# Reshaping a Minibinder Interface on a DUF91 Domain-Containing Protein

The target was a DUF91 domain-containing protein from Candidatus Bathyarchaeota archaeon, an archaeal protein; the sequence used may be only one domain of it.

Target sequence: MREAVLANPSLIEEGFKPISFEKKVKPGFIDVYGVDSKGRLVVVELKRSPAGREAVLQLARYLESLKGEAGRKIRGILAAPGLRKGAQKMLEKLDMEYKHLDPKLCFETLRKWKHRKISDYFKKTAAD

The site combined a greasy strip with a large amount of positive charge. On the target's helices, L57, M90 and L94 offered hydrophobic surface, while R53, R61, K89 and K93 carried positive charge. E54 was an acidic exception, and Q58 was polar but neutral. Nearby loops contributed P27, G52, R84, K85 and G86.

The binder was a 77-residue minibinder built largely from helices.

Starting binder sequence: DEEERERRRAIEIIIAILTLDPEVAEEFEDMDDDPSEEEWEKLFEAVYKAYKKESGSDISKEALREGGDEFYRFFFE

Predicted complex (target, then binder):
Amino acid sequence: MREAVLANPSLIEEGFKPISFEKKVKPGFIDVYGVDSKGRLVVVELKRSPAGREAVLQLARYLESLKGEAGRKIRGILAAPGLRKGAQKMLEKLDMEYKHLDPKLCFETLRKWKHRKISDYFKKTAAD
Amino acid sequence: DEEERERRRAIEIIIAILTLDPEVAEEFEDMDDDPSEEEWEKLFEAVYKAYKKESGSDISKEALREGGDEFYRFFFE
């Protein structure tokens, strides 16, 4: 899923610009860390299966670990193929967001990205 | 404020156990969105039991319960 977001950051949202992947913080590693189109910092938690309350709390731990650094609001996005019981209510209480992101869509994104790189190579030097 | 800092520390411990302890996390996942006081008490006791297994456990059960009550009010009230 991280590779798909690297290939196409708009899988998260339009204008999203990743800064770091697997960013180390005290409670663990942030899957994707970046900036939205309005310059706000964004922390993304990626799940391959429907996300439960545990995933919401883990995202909250990441946001808490960063709150003193940015001096600005930091958005939290939980990207998963679905939400388990209770997860949506907890996201709302924490003012965090859910993005539907399916492993199948990630696979198709990577397949298209691989084909585009090959085509670009024959036309001009590829750029990352 | 020392009381405020202790309460925040207790909440951090509760959240860490709820995310890192597989058995407690699954119990939390199975809990109703509108849990009874009995349901919550069972979860809190599981959290405390898991906490006491960790070396360096220095926060009292009472302090942990105050943090747990705040967690409960925020998410379930």

In the starting model, three parts of the binder met this surface. On helix 1, I15 lay against the target's R61, L18 against L57, and T19 against L57, Q58 and R61, with a hydrogen bond to R61. On helix 2 and the loop after it, F28 covered R53, L57 and M90, E29 paired with R84, and D33 formed a salt bridge with R53. On helix 4, the binder's F71, F74 and F75 supplied aromatic surface over L57, M90, K93 and L94.

All structures and binding effects described here were computed, and none has been tested in the laboratory. Each variant was compared with the best design so far, and a mutation was carried forward only if its variant ranked better.

## F74->I

The first variant changed F74, on the binder's helix 4, to isoleucine. It ranked far worse in predicted binding than the starting design, which therefore remained the best design so far. F74 had rested on the target's K93 and L94; I74 only grazed K93, and the neighboring F75 also lost its contact with K93. Isoleucine is hydrophobic too, so the likely cost was the broad, flat surface of the aromatic ring.

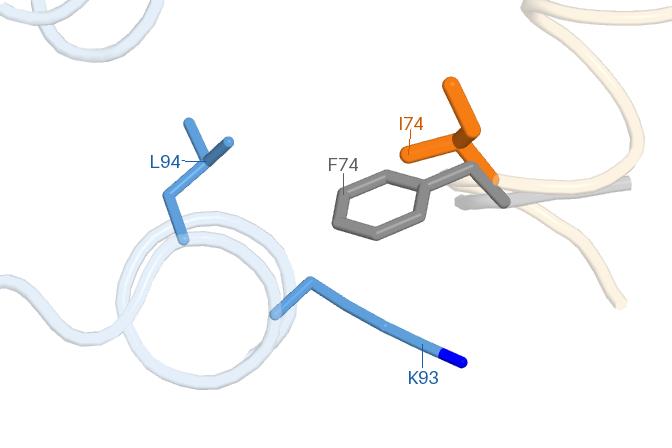
Close-up of F74->I with the target's K93 and L94; the old side chain is gray, the new one orange and the target's residues blue. In every panel, a dashed line is a polar contact in that particular model; only those that persist from model to model count as bonds in the text.

## T19->I + F71->W

This variant joined a mutation on helix 1 with one on helix 4. Together they were computed to be very unfavorable, and neither was kept. T19 had touched the target's L57, Q58 and R61 and hydrogen-bonded to R61, while F71 had covered L57. The model did not settle on a reliable placement for the variant, so its new contacts could not be read. Isoleucine cannot replace threonine's hydrogen bond, which may have contributed, but the pair did not show which mutation did the damage.

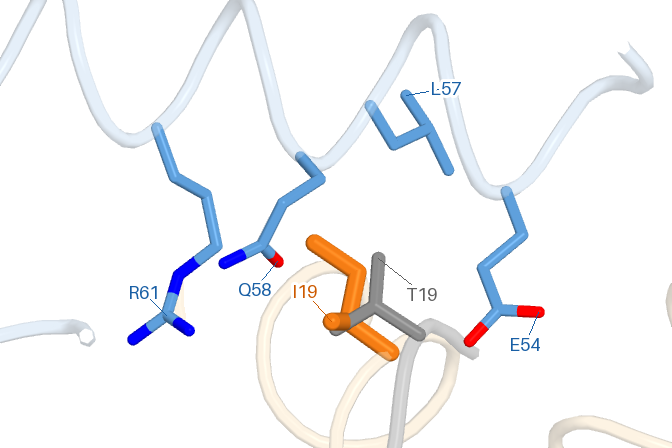
Close-up of T19->I with the target's E54, L57, Q58 and R61.

## M31->L + A63->I

M31 sat in the loop after helix 2, and A63 on helix 4. Changing both was predicted to be very harmful, so the starting design stayed in place. M31 had held the target's R53 through a hydrogen bond from its own backbone, and A63 had no lasting contact with the target. Leucine still has a backbone able to make that bond, and both mutations kept hydrophobic side chains. With no dependable model of the bound variant, the contacts did not explain the result, and the blame could not be divided.

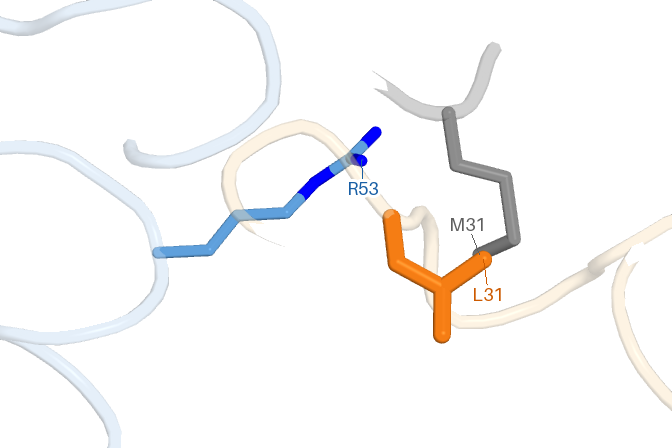
Close-up of M31->L, laid onto the earlier design's pose, with the target's R53.

## F74->K

Here the binder's F74 became lysine. The variant ranked far worse by computed binding and was set aside. K74 lost the contact with the target's L94 and kept only a marginal one with K93. Other contacts shifted: D33 reached K89, F76 reached M90, and the backbone of E77 hydrogen-bonded to K93, but T19 lost Q58 and its hydrogen bond to R61, and F75 lost K93. The aromatic surface was gone again, and a positive side chain near K93 probably added repulsion.

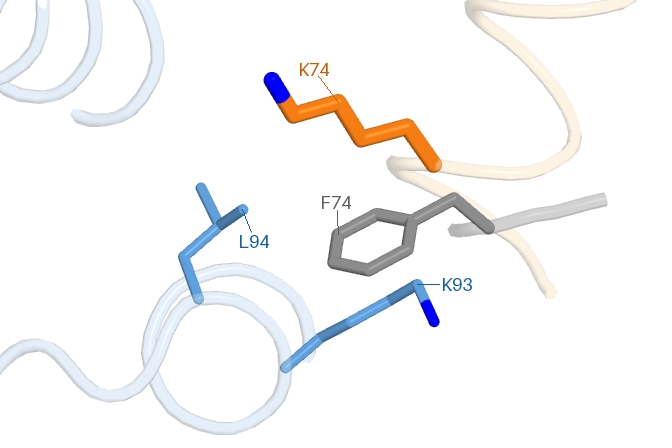
Close-up of F74->K with the target's K93 and L94.

## T19->R + D33->I

This pair put a positive charge on helix 1 and removed a negative one from the loop after helix 2. It was computed to be strongly unfavorable, and both original residues stayed. D33 had formed a salt bridge with the target's R53, and T19 had hydrogen-bonded to R61. The variant's binding arrangement was too uncertain to interpret. On a site this rich in arginine and lysine, a shift toward positive charge was plausibly a poor match, although the two effects were not separated.

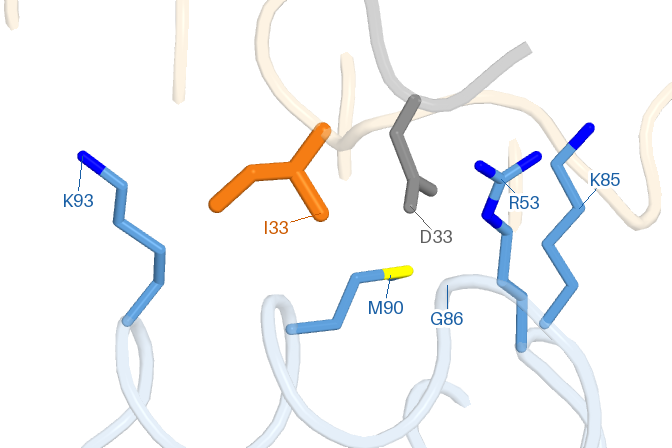
Close-up of D33->I, laid onto the earlier design's pose, with the target's R53, K85, G86, M90 and K93.

## E29->Y + D32->E

E29 was on helix 2, and D32 just beyond it in the loop. The double variant ranked far worse in the predictions, leaving the starting design as the best so far. E29 had touched the target's G52 and R84, formed a salt bridge with R84, and hydrogen-bonded through its side chain to the backbone of R53. D32 had made only slight contact with R53 and K85. Tyrosine lacks the charge for that salt bridge, which may have mattered, but no trustworthy placement was obtained, and D32->E could not be ruled out as a contributor.

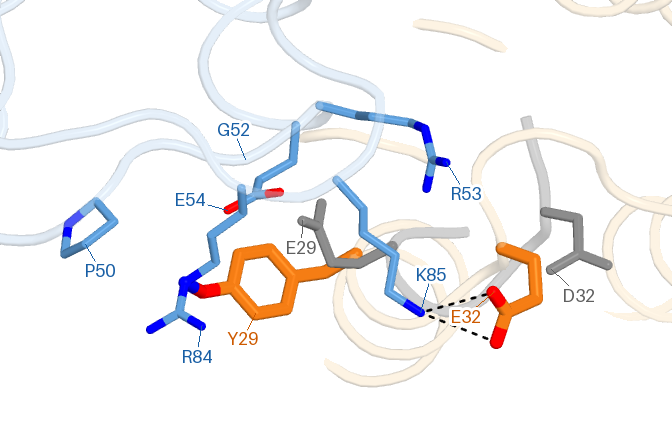
Close-up of E29->Y + D32->E with the target's P50, G52, R53, E54, R84 and K85.

## T19->S

This variant trimmed T19 to serine, a smaller residue that keeps a hydroxyl group. It ranked better in predicted binding and became the best design so far. The gain was not visible in the contacts: S19 still lay against the target's L57 but no longer touched Q58 or R61, and its hydrogen bond to R61 was gone. Elsewhere, E29 lost G52 and F75 lost L57. A count of contacts would have pointed the other way, so the cause remained open.

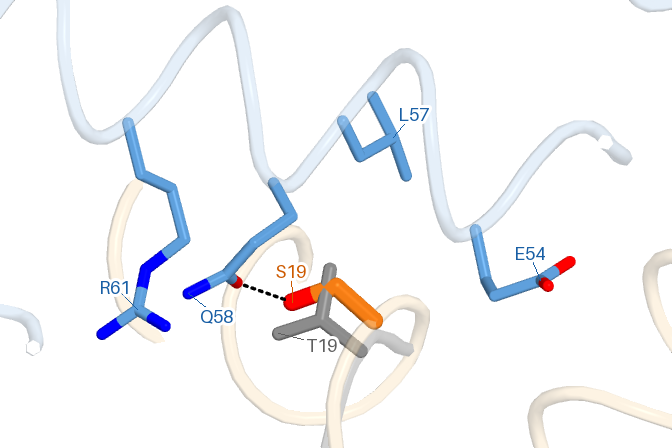
Close-up of T19->S with the target's E54, L57, Q58 and R61.

## F71->I

With S19 in place, F71 on helix 4 was changed to isoleucine. The mutation was predicted to be very harmful, and F71 was retained. Phenylalanine had covered the target's L57; no dependable position was found for the variant. As a single mutation, it tied the loss to this position. The smaller, non-aromatic side chain probably gave poorer cover over L57.

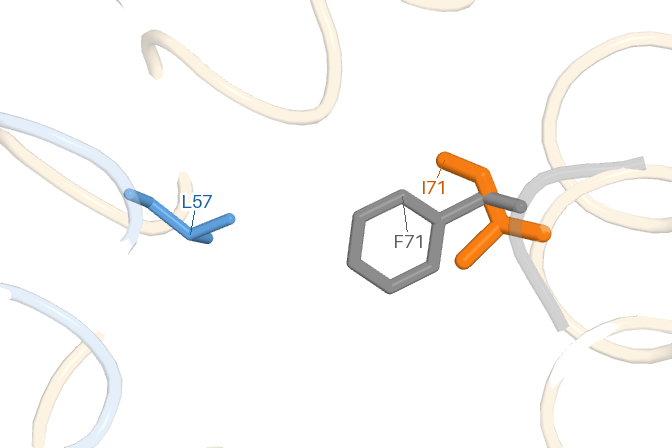
Close-up of F71->I, laid onto the earlier design's pose, with the target's L57.

## S19->Y + F75->W

Two larger aromatic residues entered together, one on helix 1 and one on helix 4. The variant was computed to be far less favorable than the best design so far, so S19 and F75 both stayed. S19 had rested on the target's L57, and F75 on M90, K93 and L94. Added bulk may have fitted badly, but the model gave no clear view of the new interface, and the two mutations were not tested apart.

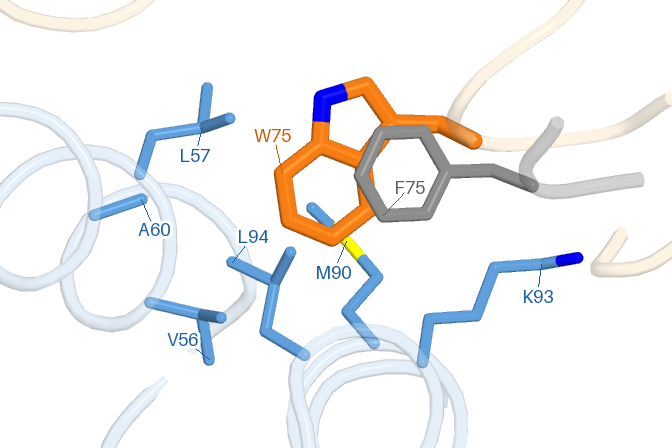
Close-up of F75->W with the target's V56, L57, A60, M90, K93 and L94.

## E29->N

Asparagine replaced E29 on helix 2, removing a negative charge but keeping a polar side chain. The variant ranked better by predicted binding, and N29 was carried forward alongside S19. E29 had hydrogen-bonded to the backbone of the target's R53 and touched R84, but it also sat near the like-charged E54. N29 kept the bond to R53's backbone, added hydrogen bonds to E54's backbone and side chain, and touched G52 as well as R84. Easing the repulsion with E54 likely helped. Nearby, S19 gained Q58, A25 gained E54, and D30 formed a salt bridge with R84.

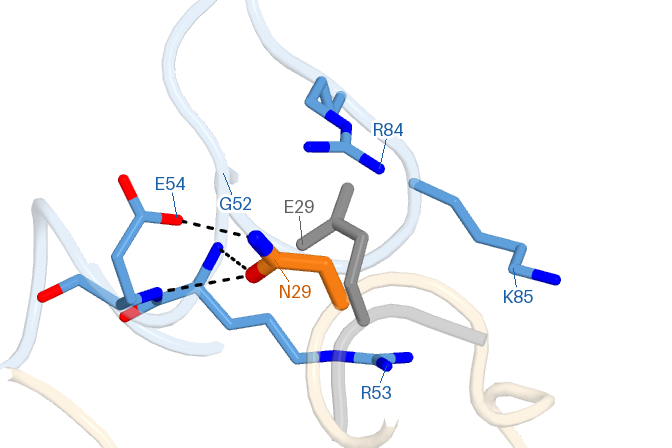
Close-up of E29->N with the target's G52, R53, E54, R84 and K85.

## A16->Y + F28->W

A16 lay on helix 1 and F28 on helix 2. Enlarging both was predicted to be very harmful, and neither mutation was adopted. W28 kept every listed contact of F28: the backbone hydrogen bond to the target's R53 and the cover over R53, L57 and M90. Position 16 only skimmed R61 before and after. N29 lost its hydrogen bond to E54's backbone, and F76 lost R53, but these changes did not clearly account for so large a drop, nor did they assign it to either mutation.

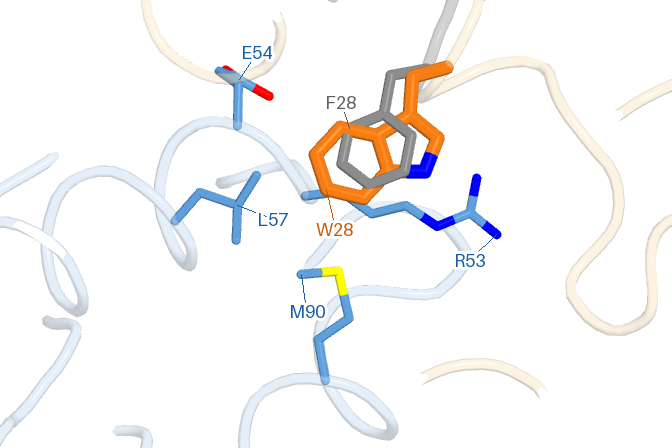
Close-up of F28->W with the target's R53, E54, L57 and M90.

## F28->L + S55->G

This variant shortened F28 and changed S55, a loop residue with no lasting target contact. It ranked about level with the best design so far in computed binding, and the sequence was left unchanged. L28 kept its backbone hydrogen bond to the target's R53 and its contact with that residue, but gave up L57 and M90; F74 also lost L94. The pair was predicted to be harmless overall, though small opposing effects could not be excluded.

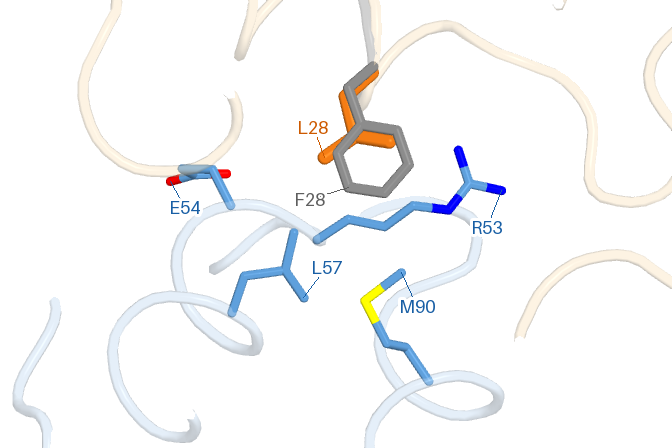
Close-up of F28->L with the target's R53, E54, L57 and M90.

## S19->I

On its own, isoleucine at position 19 was computed to be very unfavorable, and serine remained. S19 had touched the target's L57 and Q58 and hydrogen-bonded to Q58. I19 touched both of them and R61 besides, but the hydrogen bond disappeared, as did A25's contact with E54. More contact did not mean a better ranking. Losing the polar hydroxyl at this spot was a probable reason.

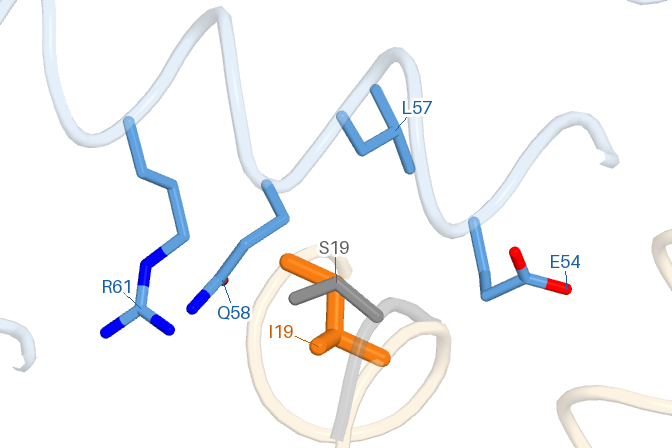
Close-up of S19->I with the target's E54, L57, Q58 and R61.

## F28->Y

Tyrosine at position 28 added a hydroxyl to the aromatic ring. The variant ranked worse in the predictions, by a plain margin rather than a large one, and F28 was kept. Y28 preserved the backbone hydrogen bond to the target's R53 and the contacts with R53, L57 and M90. The one listed loss was F76's contact with R53. Added polarity beside L57 and M90 may have been unwelcome, but the contacts themselves did not settle it.

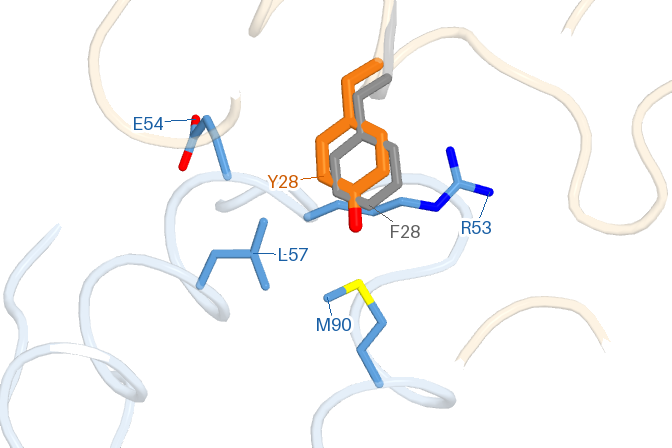
Close-up of F28->Y with the target's R53, E54, L57 and M90.

## N29->V

Valine replaced N29 with a hydrophobic side chain. This was predicted to be very harmful, so N29 stayed. Its side-chain hydrogen bonds to the target's R53 and E54 vanished, along with contact to G52 and R84, leaving V29 against E54. Around it, A25 lost E54, D30 lost a backbone hydrogen bond to K85, and F74 lost L94, while the binder's E12 came near the like-charged E64. Valine's side chain cannot form hydrogen bonds, which probably explains much of the decline.

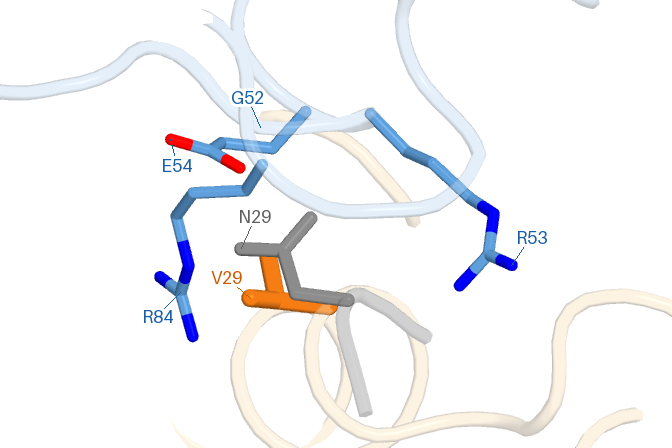
Close-up of N29->V with the target's G52, R53, E54 and R84.

## D33->N

Asparagine took the place of D33 in the loop after helix 2. The variant ranked about the same in computed binding, and D33 was retained. The salt bridge with the target's R53 became a hydrogen bond to the same residue. A neutral polar side chain apparently served here about as well as a charged one.

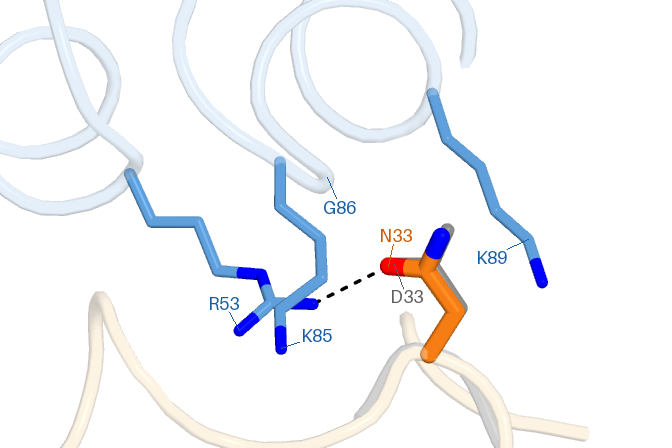
Close-up of D33->N with the target's R53, K85, G86 and K89.

## L20->E + F28->L

L20 on helix 1 became glutamate while F28 on helix 2 became leucine. Together they were computed to be favorable, and both were carried forward. L20 had only brushed the target's Q58 and R61; E20 formed a salt bridge with R61, and S19 gained a hydrogen bond to R61 too. L28 kept R53 but lost L57 and M90, and F74 lost L94. The new charge pairing was a likely source of the gain, especially as F28->L had been about neutral beside S55->G, but neither mutation was tested alone.

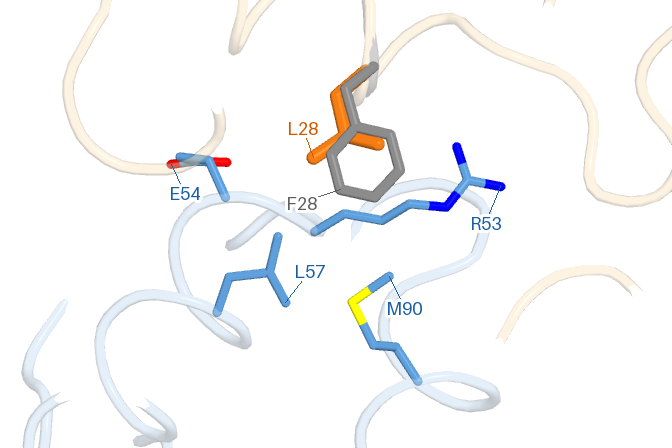
Close-up of F28->L with the target's R53, E54, L57 and M90.

## A25->H

Histidine replaced the small A25 on helix 2. The mutation was predicted to be harmless, with no improvement, so A25 stayed. Both residues rested on the target's E54. L28 gained E54 and F74 gained L94, while N29 lost its hydrogen bond to E54's backbone and D30 lost its salt bridge with R84. These gains and losses may have offset each other.

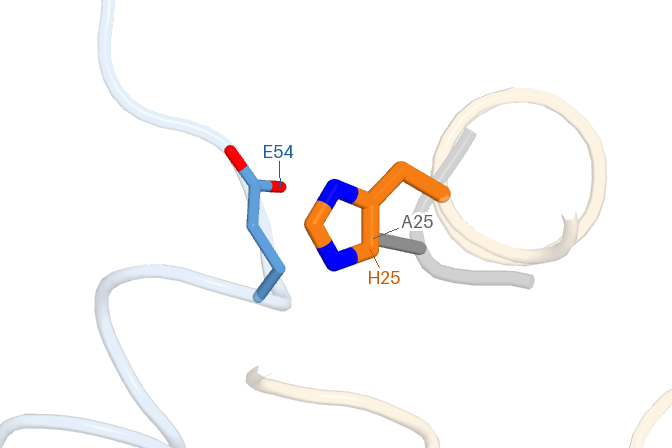
Close-up of A25->H with the target's E54.

## The overall best design

The best design overall was the L20->E + F28->L variant, which also carried T19->S and E29->N. It ranked far better than the starting design in predicted binding, and its interface was modeled with confidence.

Final binder sequence: DEEERERRRAIEIIIAILSEDPEVAEELNDMDDDPSEEEWEKLFEAVYKAYKKESGSDISKEALREGGDEFYRFFFE

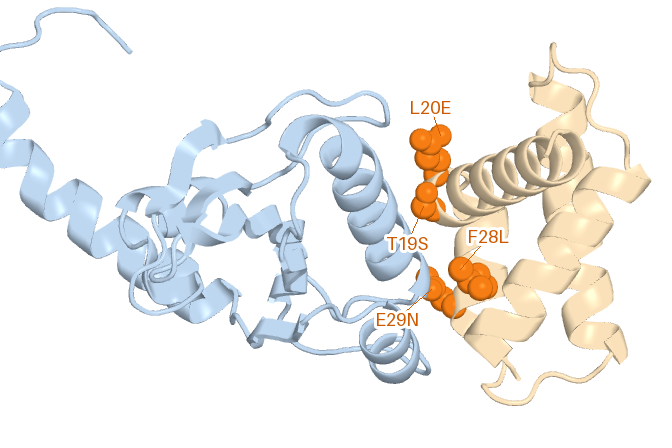
The whole final complex, with the target in pale blue, the binder in pale orange and the side chains that differ from the start shown as orange spheres.

## What this target wants from a binder

The predictions favored aromatic residues on helix 4. F71 covered the target's L57, and F74 lay against K93; single mutations at either position were strongly unfavorable. F75 met L57, M90, K93 and L94, and phenylalanine is the prudent choice there, although its only replacement was tested alongside another mutation.

On helix 1, position 19 favored a small hydroxyl-bearing residue: serine ranked above threonine, while isoleucine alone was very harmful. Tyrosine and arginine appeared only in losing pairs, so the case against them is weaker. Next to it, glutamate at position 20 suited the positive R61, with the caveat that it arrived together with F28->L.

On helix 2, position 29 favored asparagine, a neutral polar side chain able to hydrogen-bond around R53 and E54. Glutamate ranked lower, and valine far lower. Position 28 accepted leucine in two pairs, while tyrosine was unfavorable and tryptophan was part of a harmful pair. In the loop that follows, position 33 favored a polar partner for R53, whether charged or neutral. M31 held R53 through its backbone, but its side-chain preference was not isolated.

Acidic residues also had a natural place near the target's basic loop: in the final model, E26 and D30 paired with R84, and D32 with K85. The predictions advise against positive charge beside K93, greasy side chains where hydrogen bonds are made, and negative charge close to E54. They also caution against judging a mutation by the amount of contact alone, since T19->S ranked better with less of it and S19->I far worse with more.